# Fitting a minibinder to a bacterial ferredoxin

The binder covers a patch of strands and loops on the ferredoxin subunit of the naphthalene 1,2-dioxygenase system. Here alanine, proline and phenylalanine offer nonpolar surface beside charged side chains and exposed backbone.

Target sequence: MTGPVWVPTIDDTKVREGAYAAVFPMGLGVLLVRVGGDLFAIANKCAHMGCPLEGGKLEGHVLTCPCHDWRFDVRTGALLDAPEVAVATFPLKVEDGKIHVRVGEE

Starting 91-residue minibinder: QDFEAIVFEEYPNSYILTAMYINEDGEYAMVSITLFVDSKGEYSYSANMQYVDSEEQFEEYKKHKEKRGKEATGESEKEKIALELLEKVLQ

Predicted complex (target, then binder):
């Protein structure tokens, strides 16, 4: 069986405004982030040296990696100073009060 | 409360203490205290609590945390502060 699947993770209410939560759909580290009422999913791994983005400072839509202050836009996963460098983003949906993340090989 | 693991992680701009346990309802719980230290040496913190009904997700979370940090012993000042905050959050 190969291909992307929707994986239920945590309740929608568990990701508060201006906050984030780490989840591991199919073992993949994903950071769920809520800003402006919107929910975003990005890889929980900085593009620089692979540090977790969990623990970084969230200011608006900008998440600063805790290791070396690389700044990512959570909406796109892009590094602010060099948008061609990005962390992965993931489709989301909320069903029955749970956040589902689409993961897996194409 | 009996914990499956308590892990402490150090980063240049923050410290994260994560307690992982099974609650009284049989849910797997993960409580994180993130300490931020400003340029004046003052602390602020946030707390996050997550629950899963999957042993697999819980074990994956624990495995990732244990790779990134060490067992919390309370020997450093940051560890002591985070453990104290954990206790308050769990009350």
């Amino acid at each position: 069986m190969t291909g992307p699947v929707w994986v239920p993770t945590i309740d929608d209410t568990k990701v508060r405004e201006g906050a984030y939560a780490a989840v591991f759909p199919m073992g993949l580290g994903v950071l769920l982030v809520r800003v402006g009422g919107d929910l975003f999913a990005i890889a929980n791994k900085c593009a620089h040296m692979g540090c977790p983005l969990e623990g970084g400072k969230l200011e608006g839509h900008v998440l600063t990696c805790p290791c070396h202050d690389w700044r990512f836009d959570v909406r796109t996963g892009a590094l602010l100073d060099a948008p061609e460098v990005a962390v992965a983003t993931f489709p989301l949906k909320v069903e029955d009060g749970k956040i589902h993340v689409r993961v897996g090989e194409e | 409360q009996d914990f499956e693991a308590i892990v402490f992680e150090e980063y240049p701009n923050s410290y994260i203490l994560t307690a992982m346990y099974i609650n009284e309802d049989g849910e797997y719980a993960m409580v994180s205290i993130t300490l931020f230290v400003d340029s004046k040496g003052e602390y602020s913190y946030s707390a996050n609590m997550q629950y899963v009904d999957s042993e697999e997700q819980f074990e994956e979370y624990k495995k990732h945390k244990e790779k990134r940090g060490k067992e919390a012993t309370g020997e450093s000042e940051k560890e002591k502060i985070a453990l104290e905050l954990l206790e308050k959050v769990l009350q």

All structures and binding outcomes here are computational estimates, and none has been measured.

Target residues are labelled as such; all others belong to the binder. Initially, Tyr11 and Pro12 rest against target Cys67, Gln50 meets target Ala21 and Ala22, and a helix covers target Phe24, Pro52 and Glu54. Each round mutates the template, meaning the best design so far.

## Round 1: valine in place of Pro12, tyrosine in place of Asn48, asparagine in place of Glu60

Problem: Do these mutations compromise recognition of the target?

Solution: Yes, predicted recognition is compromised, so the template stays. Beforehand, loop residue Pro12 touches target Cys67, strand residue Asn48 grazes target Tyr20, and helical Glu60 lies against target Phe24. The variant cannot be placed reliably, and no single mutation can be blamed.

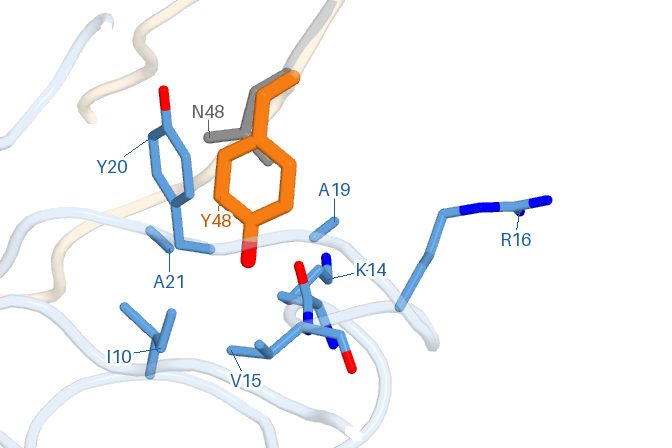
Tyrosine in place of Asn48, overlaid on the earlier pose near target Tyr20 and Ala21, with the old side chain gray, the new orange and target residues blue. In every panel, a dashed line is a polar contact in that particular model; the description keeps to bonds found in a majority of the models.

## Round 2: phenylalanine in place of Arg68

Problem: Does this mutation make a better binder?

Solution: No, it is predicted to be about the same, and the template stands. Either helix side chain leans on target Pro52, suggesting that this contact needs no positive charge. New contacts elsewhere, including Val52 with target Ile10, bring no clear advantage.

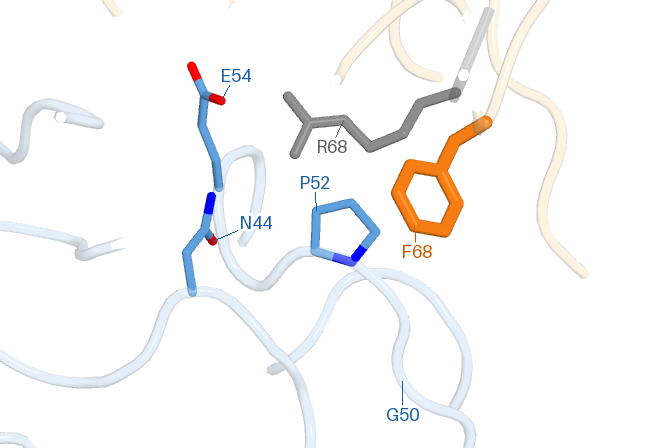
Phenylalanine in place of Arg68, near target Pro52 and Glu54.

## Round 3: glutamate in place of Ser44, glutamine in place of Ser46, phenylalanine in place of Gln50

Problem: Do these fourth-strand mutations weaken binding?

Solution: No, they greatly strengthen predicted binding, and this becomes the template. Neither serine has a steady partner, whereas Glu44 forms a salt bridge with target Lys57. Gln46 lies along that lysine and hydrogen-bonds to the backbone of target Gly56 and Leu58. The longer side chains plausibly span a gap that serine cannot.

Phe50 gives up glutamine's hydrogen bond to the target Ala22 backbone but covers target Ala21 and Ala22, whose methyl groups suit a nonpolar ring. Elsewhere, Asn48 gains a hydrogen bond to the target Tyr20 backbone. Credit belongs to the mutations as a group.

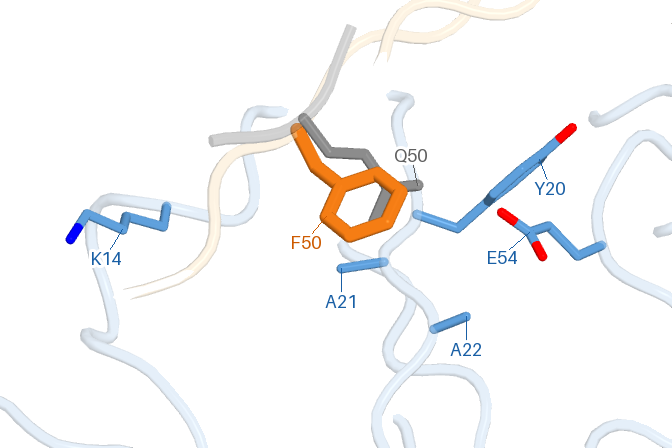
Phenylalanine in place of Gln50, near target Ala21 and Ala22, with the old binder overlaid on the new pose.

## Round 4: phenylalanine in place of Ile16, arginine in place of Glu60

Problem: True or false: this pair would cost the binder some binding?

Solution: True, the predicted loss is large, and the pair is dropped. In the template, second-strand Ile16 fits against target Gly55 and Pro66, and Glu60 against target Phe24. The variant has no dependable pose; crowding by the ring or charge reversal on the helix could be responsible.

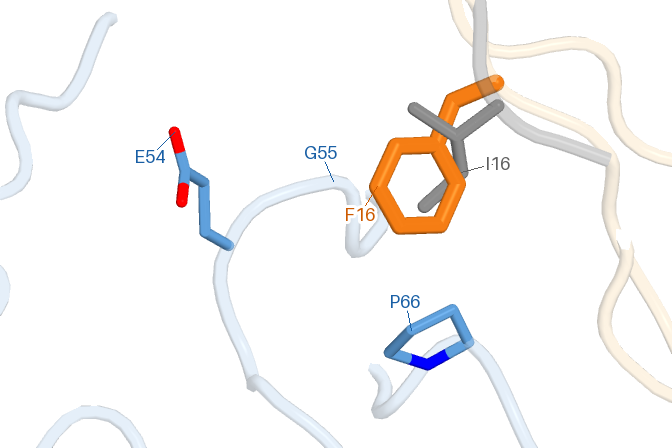
Phenylalanine in place of Ile16, near target Gly55 and Pro66.

## Round 5: lysine in place of Gln46, valine in place of Tyr51

Problem: Do these mutations favor or disfavor binding?

Solution: They do neither appreciably in the prediction, so the template remains. Lys46 still touches target Lys57 but lacks glutamine's hydrogen bonds to the backbone, while Val51, on the same strand, keeps contact with target Lys14. Gains elsewhere, including a salt bridge from Glu27 to target Lys14, may offset the losses.

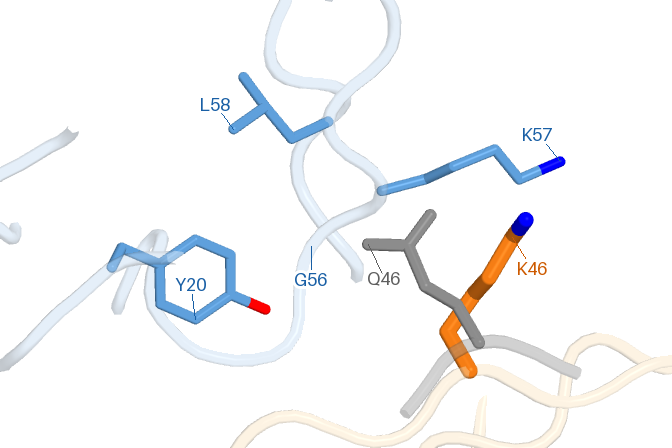
Lysine in place of Gln46, near target Gly56, Lys57 and Leu58.

## Round 6: lysine in place of Ser14, glutamine in place of Ile16, leucine in place of Val52

Problem: How would binding shift with these mutations?

Solution: It is expected to weaken sharply, and they are discarded. Second-strand Ser14 originally hydrogen-bonds to the backbone of target Pro66, which Ile16 also touches, while loop residue Val52 meets target Ile10. No convincing complex emerges afterwards. These close contacts may leave little room for longer side chains.

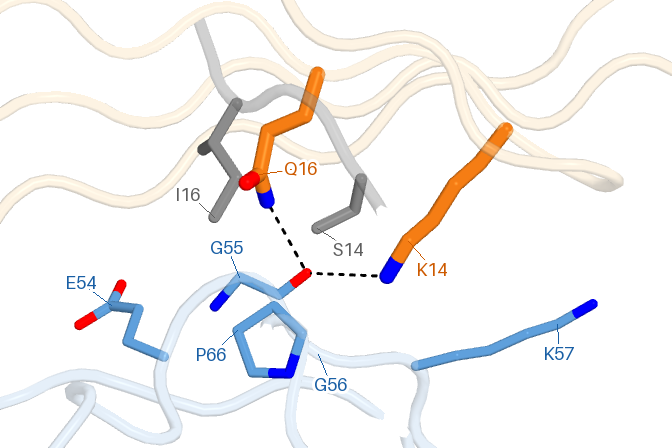
Glutamine in place of Ile16 and lysine in place of Ser14, near target Gly55 and Pro66.

## Round 7: asparagine in place of Asp53, leucine in place of His64

Problem: Does this pair compromise recognition?

Solution: Yes, predicted recognition suffers badly, and the template stays. Loop residue Asp53 forms salt bridges with target Lys14 and Lys98, and helical His64 rests on target Phe24. The variant's placement is uncertain. Neutral asparagine cannot form those bridges, a plausible cause, though losing histidine may also matter.

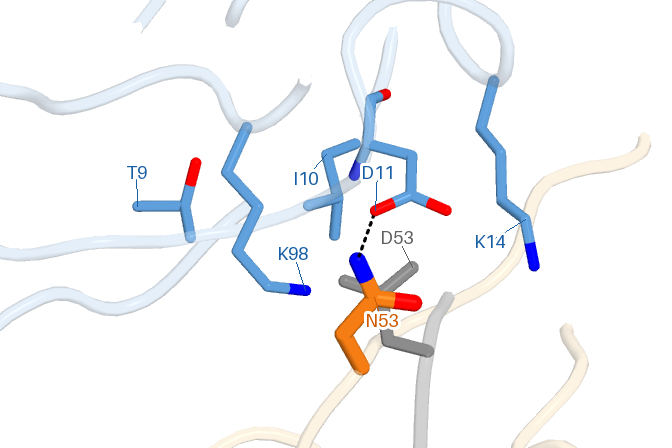
Asparagine in place of Asp53, near target Asp11, Lys14 and Lys98.

## Round 8: asparagine in place of Phe50, proline in place of Val52

Problem: Do these mutations make a better binder?

Solution: No, a far worse one is predicted, and neither is kept. Phe50 covers target Ala21 and Ala22 and Val52 touches target Ile10, but their replacements yield no trustworthy pose. Asparagine removes nonpolar surface, and proline may distort the loop.

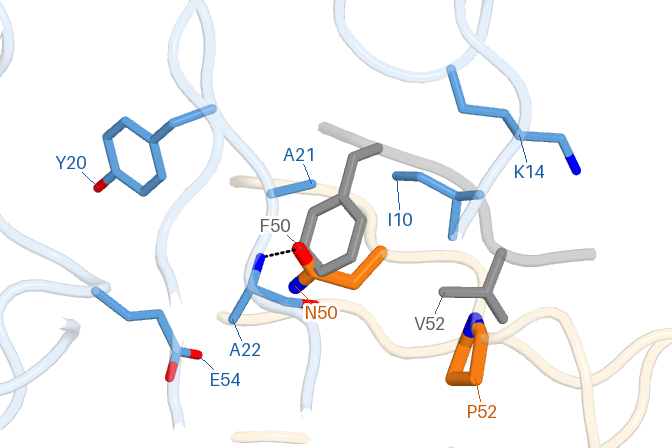
Asparagine in place of Phe50 and proline in place of Val52, near target Ile10, Ala21 and Ala22.

## Round 9: isoleucine in place of Phe50

Problem: Does this mutation weaken binding?

Solution: Yes, modelled binding weakens greatly, so Phe50 stays. Isoleucine touches target Glu54 instead of the two alanines, and Val52 loses target Ile10. Hydrophobicity alone seems insufficient: a flat ring apparently fits here better than a smaller, branched side chain.

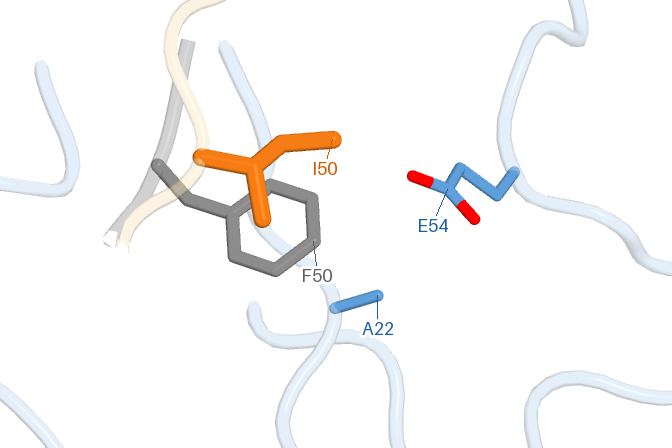
Isoleucine in place of Phe50, near target Ala22 and Glu54, with the old binder overlaid on the new pose.

## Round 10: valine in place of Met30

Problem: True or false: this mutation would cost some binding?

Solution: False; predicted binding improves, and Val30 joins the template. Neither side chain at this third-strand position steadily touches the target, and Phe50 even loses target Ala22, so the contacts do not explain the gain. Valine's preference for strands might help the fold.

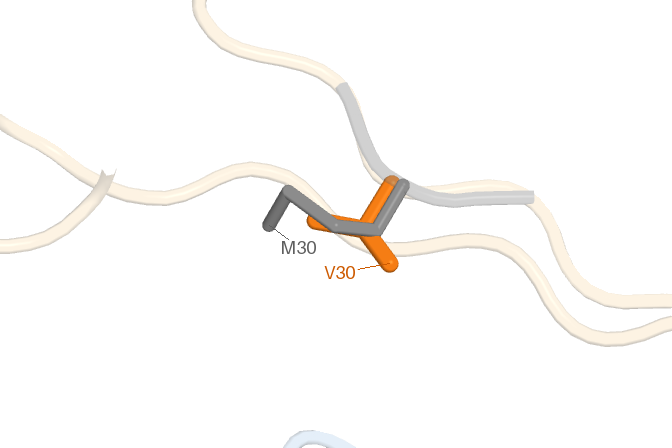
Valine in place of Met30, with no target residue close enough to draw.

## Round 11: methionine in place of Tyr61, tyrosine in place of Arg68

Problem: Do these helix mutations favor or disfavor binding?

Solution: They strongly disfavor predicted binding and are dropped. Tyr61 touches target Ala22, Phe24 and Glu54, hydrogen-bonding to the last; methionine retains only target Phe24. Tyr68 loses arginine's contact with target Pro52, and Asn13 loses its backbone pairing with target Cys67. Tyr61's combination of ring and hydroxyl probably suits this mixed surface, although its effect is not isolated.

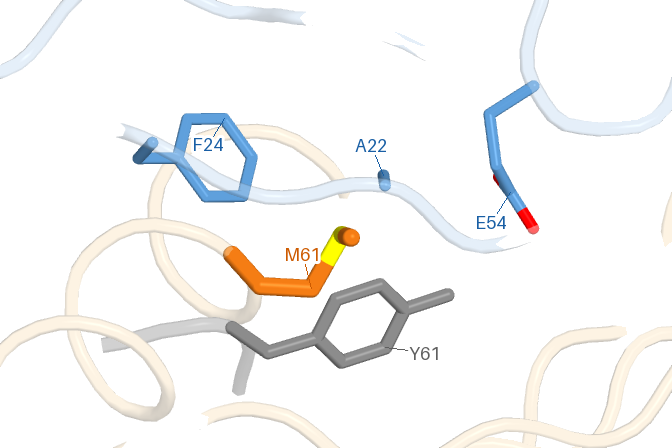
Methionine in place of Tyr61, near target Ala22, Phe24 and Glu54.

## Round 12: aspartate in place of Gln46, tyrosine in place of Val52, threonine in place of Gln57

Problem: How would binding shift with this trio?

Solution: It is predicted to weaken, leaving the template unchanged. Gln46 and helical Gln57 hydrogen-bond to the backbones of target Leu58 and Thr9, respectively. Both bonds disappear, perhaps because the replacements are too short. Tyr52 keeps target Ile10 and adds a hydrogen bond to the target Ala22 backbone, but Asp53 loses its bridge to target Lys14.

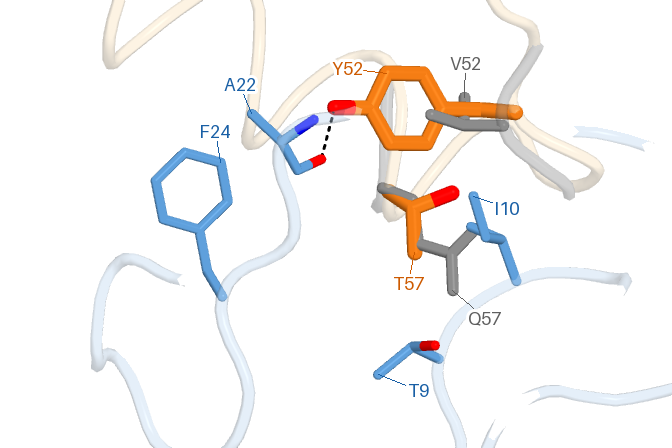
Tyrosine in place of Val52 and threonine in place of Gln57, near target Thr9, Ile10 and Ala22.

## Round 13: tryptophan in place of Pro12, tyrosine in place of Asp53, phenylalanine in place of His64

Problem: Do these aromatic mutations compromise recognition?

Solution: Yes, computed recognition is severely compromised, and none is kept. In the template, Pro12 meets target Cys67 and His68, Asp53 bridges target Lys14 and Lys98, and His64 touches target Phe24. With no reliable arrangement for the variant, added bulk and lost charge remain only possible explanations.

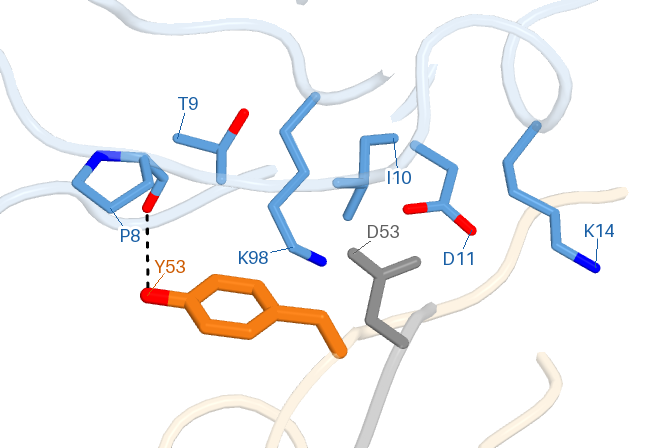
Tyrosine in place of Asp53, near target Ile10, Lys14 and Lys98.

## Round 14: asparagine in place of Ser32, phenylalanine in place of Tyr51

Problem: Does this pair make a better binder?

Solution: Yes, it is predicted to, and both enter the template. Third-strand Ser32 has no steady partner, whereas Asn32 hydrogen-bonds to target Glu54, whose carboxylate suits an amide donor. Phe51 preserves tyrosine's contact with target Lys14 and adds a backbone-to-backbone hydrogen bond there. Phe50 also gains target Tyr20. Either mutation, or both, could supply the benefit.

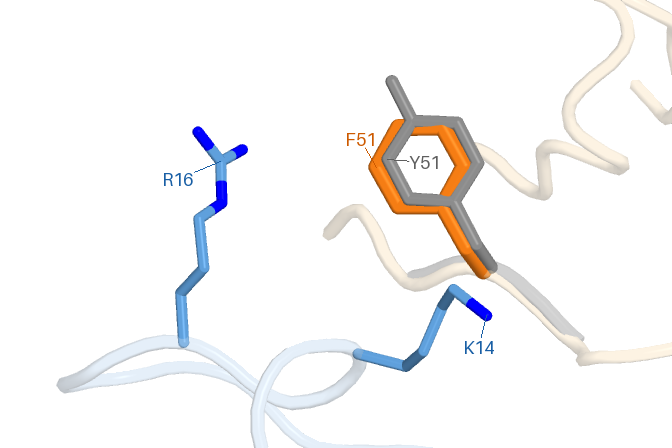
Phenylalanine in place of Tyr51, near target Lys14 and Arg16.

## Round 15: leucine in place of Asn32, tyrosine in place of Asp53

Problem: Do these mutations weaken binding?

Solution: Yes, predicted binding falls steeply, so the template stands. Leu32 touches target Glu54 without asparagine's hydrogen bond. Tyr53 retains target Ile10 but forfeits the salt bridges and a hydrogen bond to the target Asp11 backbone. Simple packing seems a poor substitute for these polar interactions.

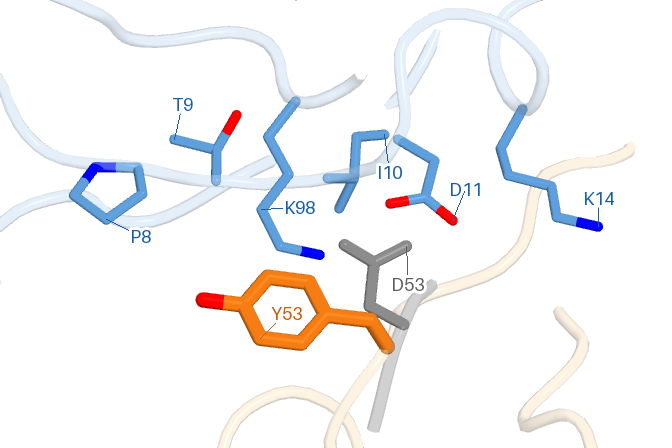
Tyrosine in place of Asp53, near target Ile10, Asp11, Lys14 and Lys98.

## Round 16: aspartate in place of Asn32, valine in place of Phe51

Problem: True or false: this pair would cost some binding?

Solution: True, much predicted binding is lost, and the pair is discarded. Asp32 trades the hydrogen bond for a negative charge beside target Glu54. Val51 still touches target Lys14 but loses the backbone bond. Repulsion is the likelier culprit, since round 5 tolerates Val51, albeit in a different background.

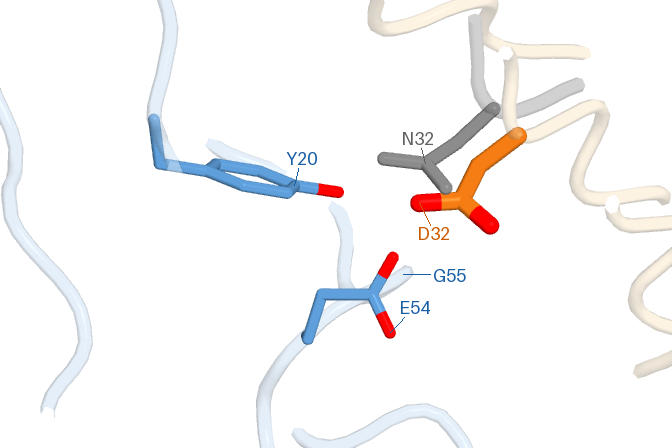
Aspartate in place of Asn32, near target Tyr20, Glu54 and Gly55.

## Round 17: isoleucine in place of Phe50

Problem: Does this mutation favor or disfavor binding in the current template?

Solution: It strongly disfavors modelled binding, and Phe50 remains. Isoleucine keeps target Ala21 but loses target Tyr20. The hydrogen bonds from Asn32 and Phe51 also vanish, as does Val52's contact with target Ile10. Together with round 9, this suggests that the ring helps seat its neighbors.

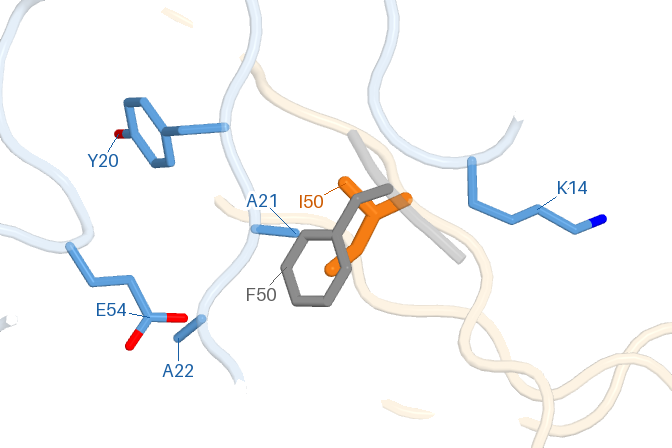
Isoleucine in place of Phe50, near target Tyr20, Ala21 and Ala22.

## Round 18: alanine in place of Asp53, aspartate in place of Tyr61

Problem: How would binding shift with these mutations?

Solution: It is expected to weaken greatly, and the template stays. Asp53 pairs with target Lys14 and Lys98, and Tyr61 spans target Ala22, Phe24 and Glu54, but the variant finds no credible pose. Alanine cannot form salt bridges, and Asp61 might repel target Glu54.

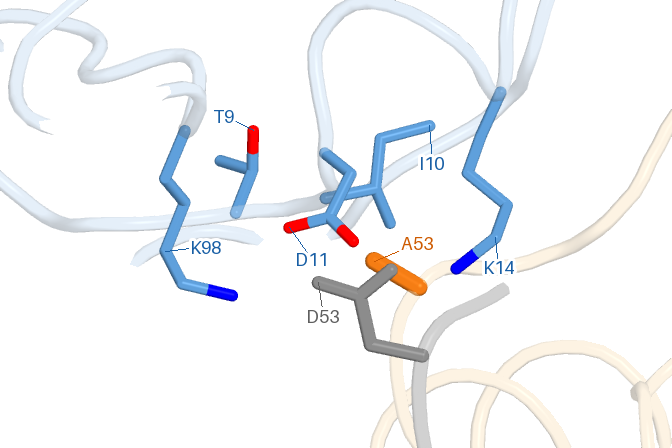
Alanine in place of Asp53, overlaid on the earlier pose near target Lys14 and Lys98.

## What this target wants from a binder

The best design comes from round 14 and is predicted to bind far better than the start. It carries the new residues Val30, Asn32, Glu44, Gln46, Phe50 and Phe51.

Final sequence: QDFEAIVFEEYPNSYILTAMYINEDGEYAVVNITLFVDSKGEYEYQANMFFVDSEEQFEEYKKHKEKRGKEATGESEKEKIALELLEKVLQ

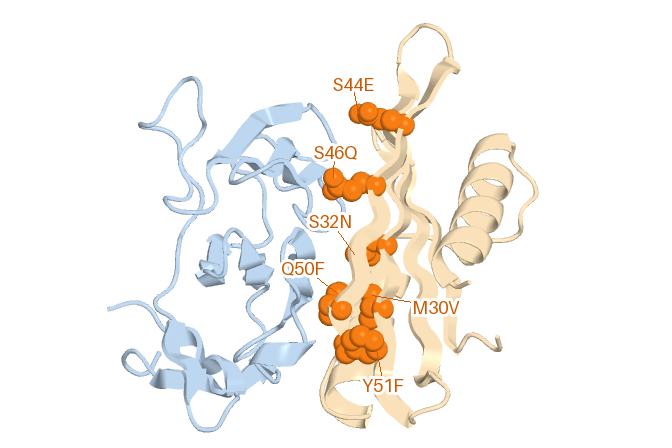
The final complex, with the target pale blue, the binder pale orange and side chains that differ from the start as orange spheres.

The predictions most clearly favor phenylalanine at position 50, against target Tyr20 and Ala21. They also favor valine at 30, for reasons the contacts do not reveal.

The remaining preferences rest on grouped mutations and are less certain. Along the sheet, the predictions favor a neutral hydrogen-bond donor at 32 for target Glu54, an acid at 44 for target Lys57, a long polar side chain at 46, and phenylalanine at 51 beside target Lys14. Around it, they favor keeping Asp53 for target Lys14 and Lys98, Tyr61 and His64 over target Phe24, and compact Pro12, Ser14 and Ile16 near target Pro66 and Cys67.

Predicted binding suffers in designs that remove the ring at 50 or 61, neutralize 53, place an acid beside target Glu54, or add bulk at 12, 14 or 16.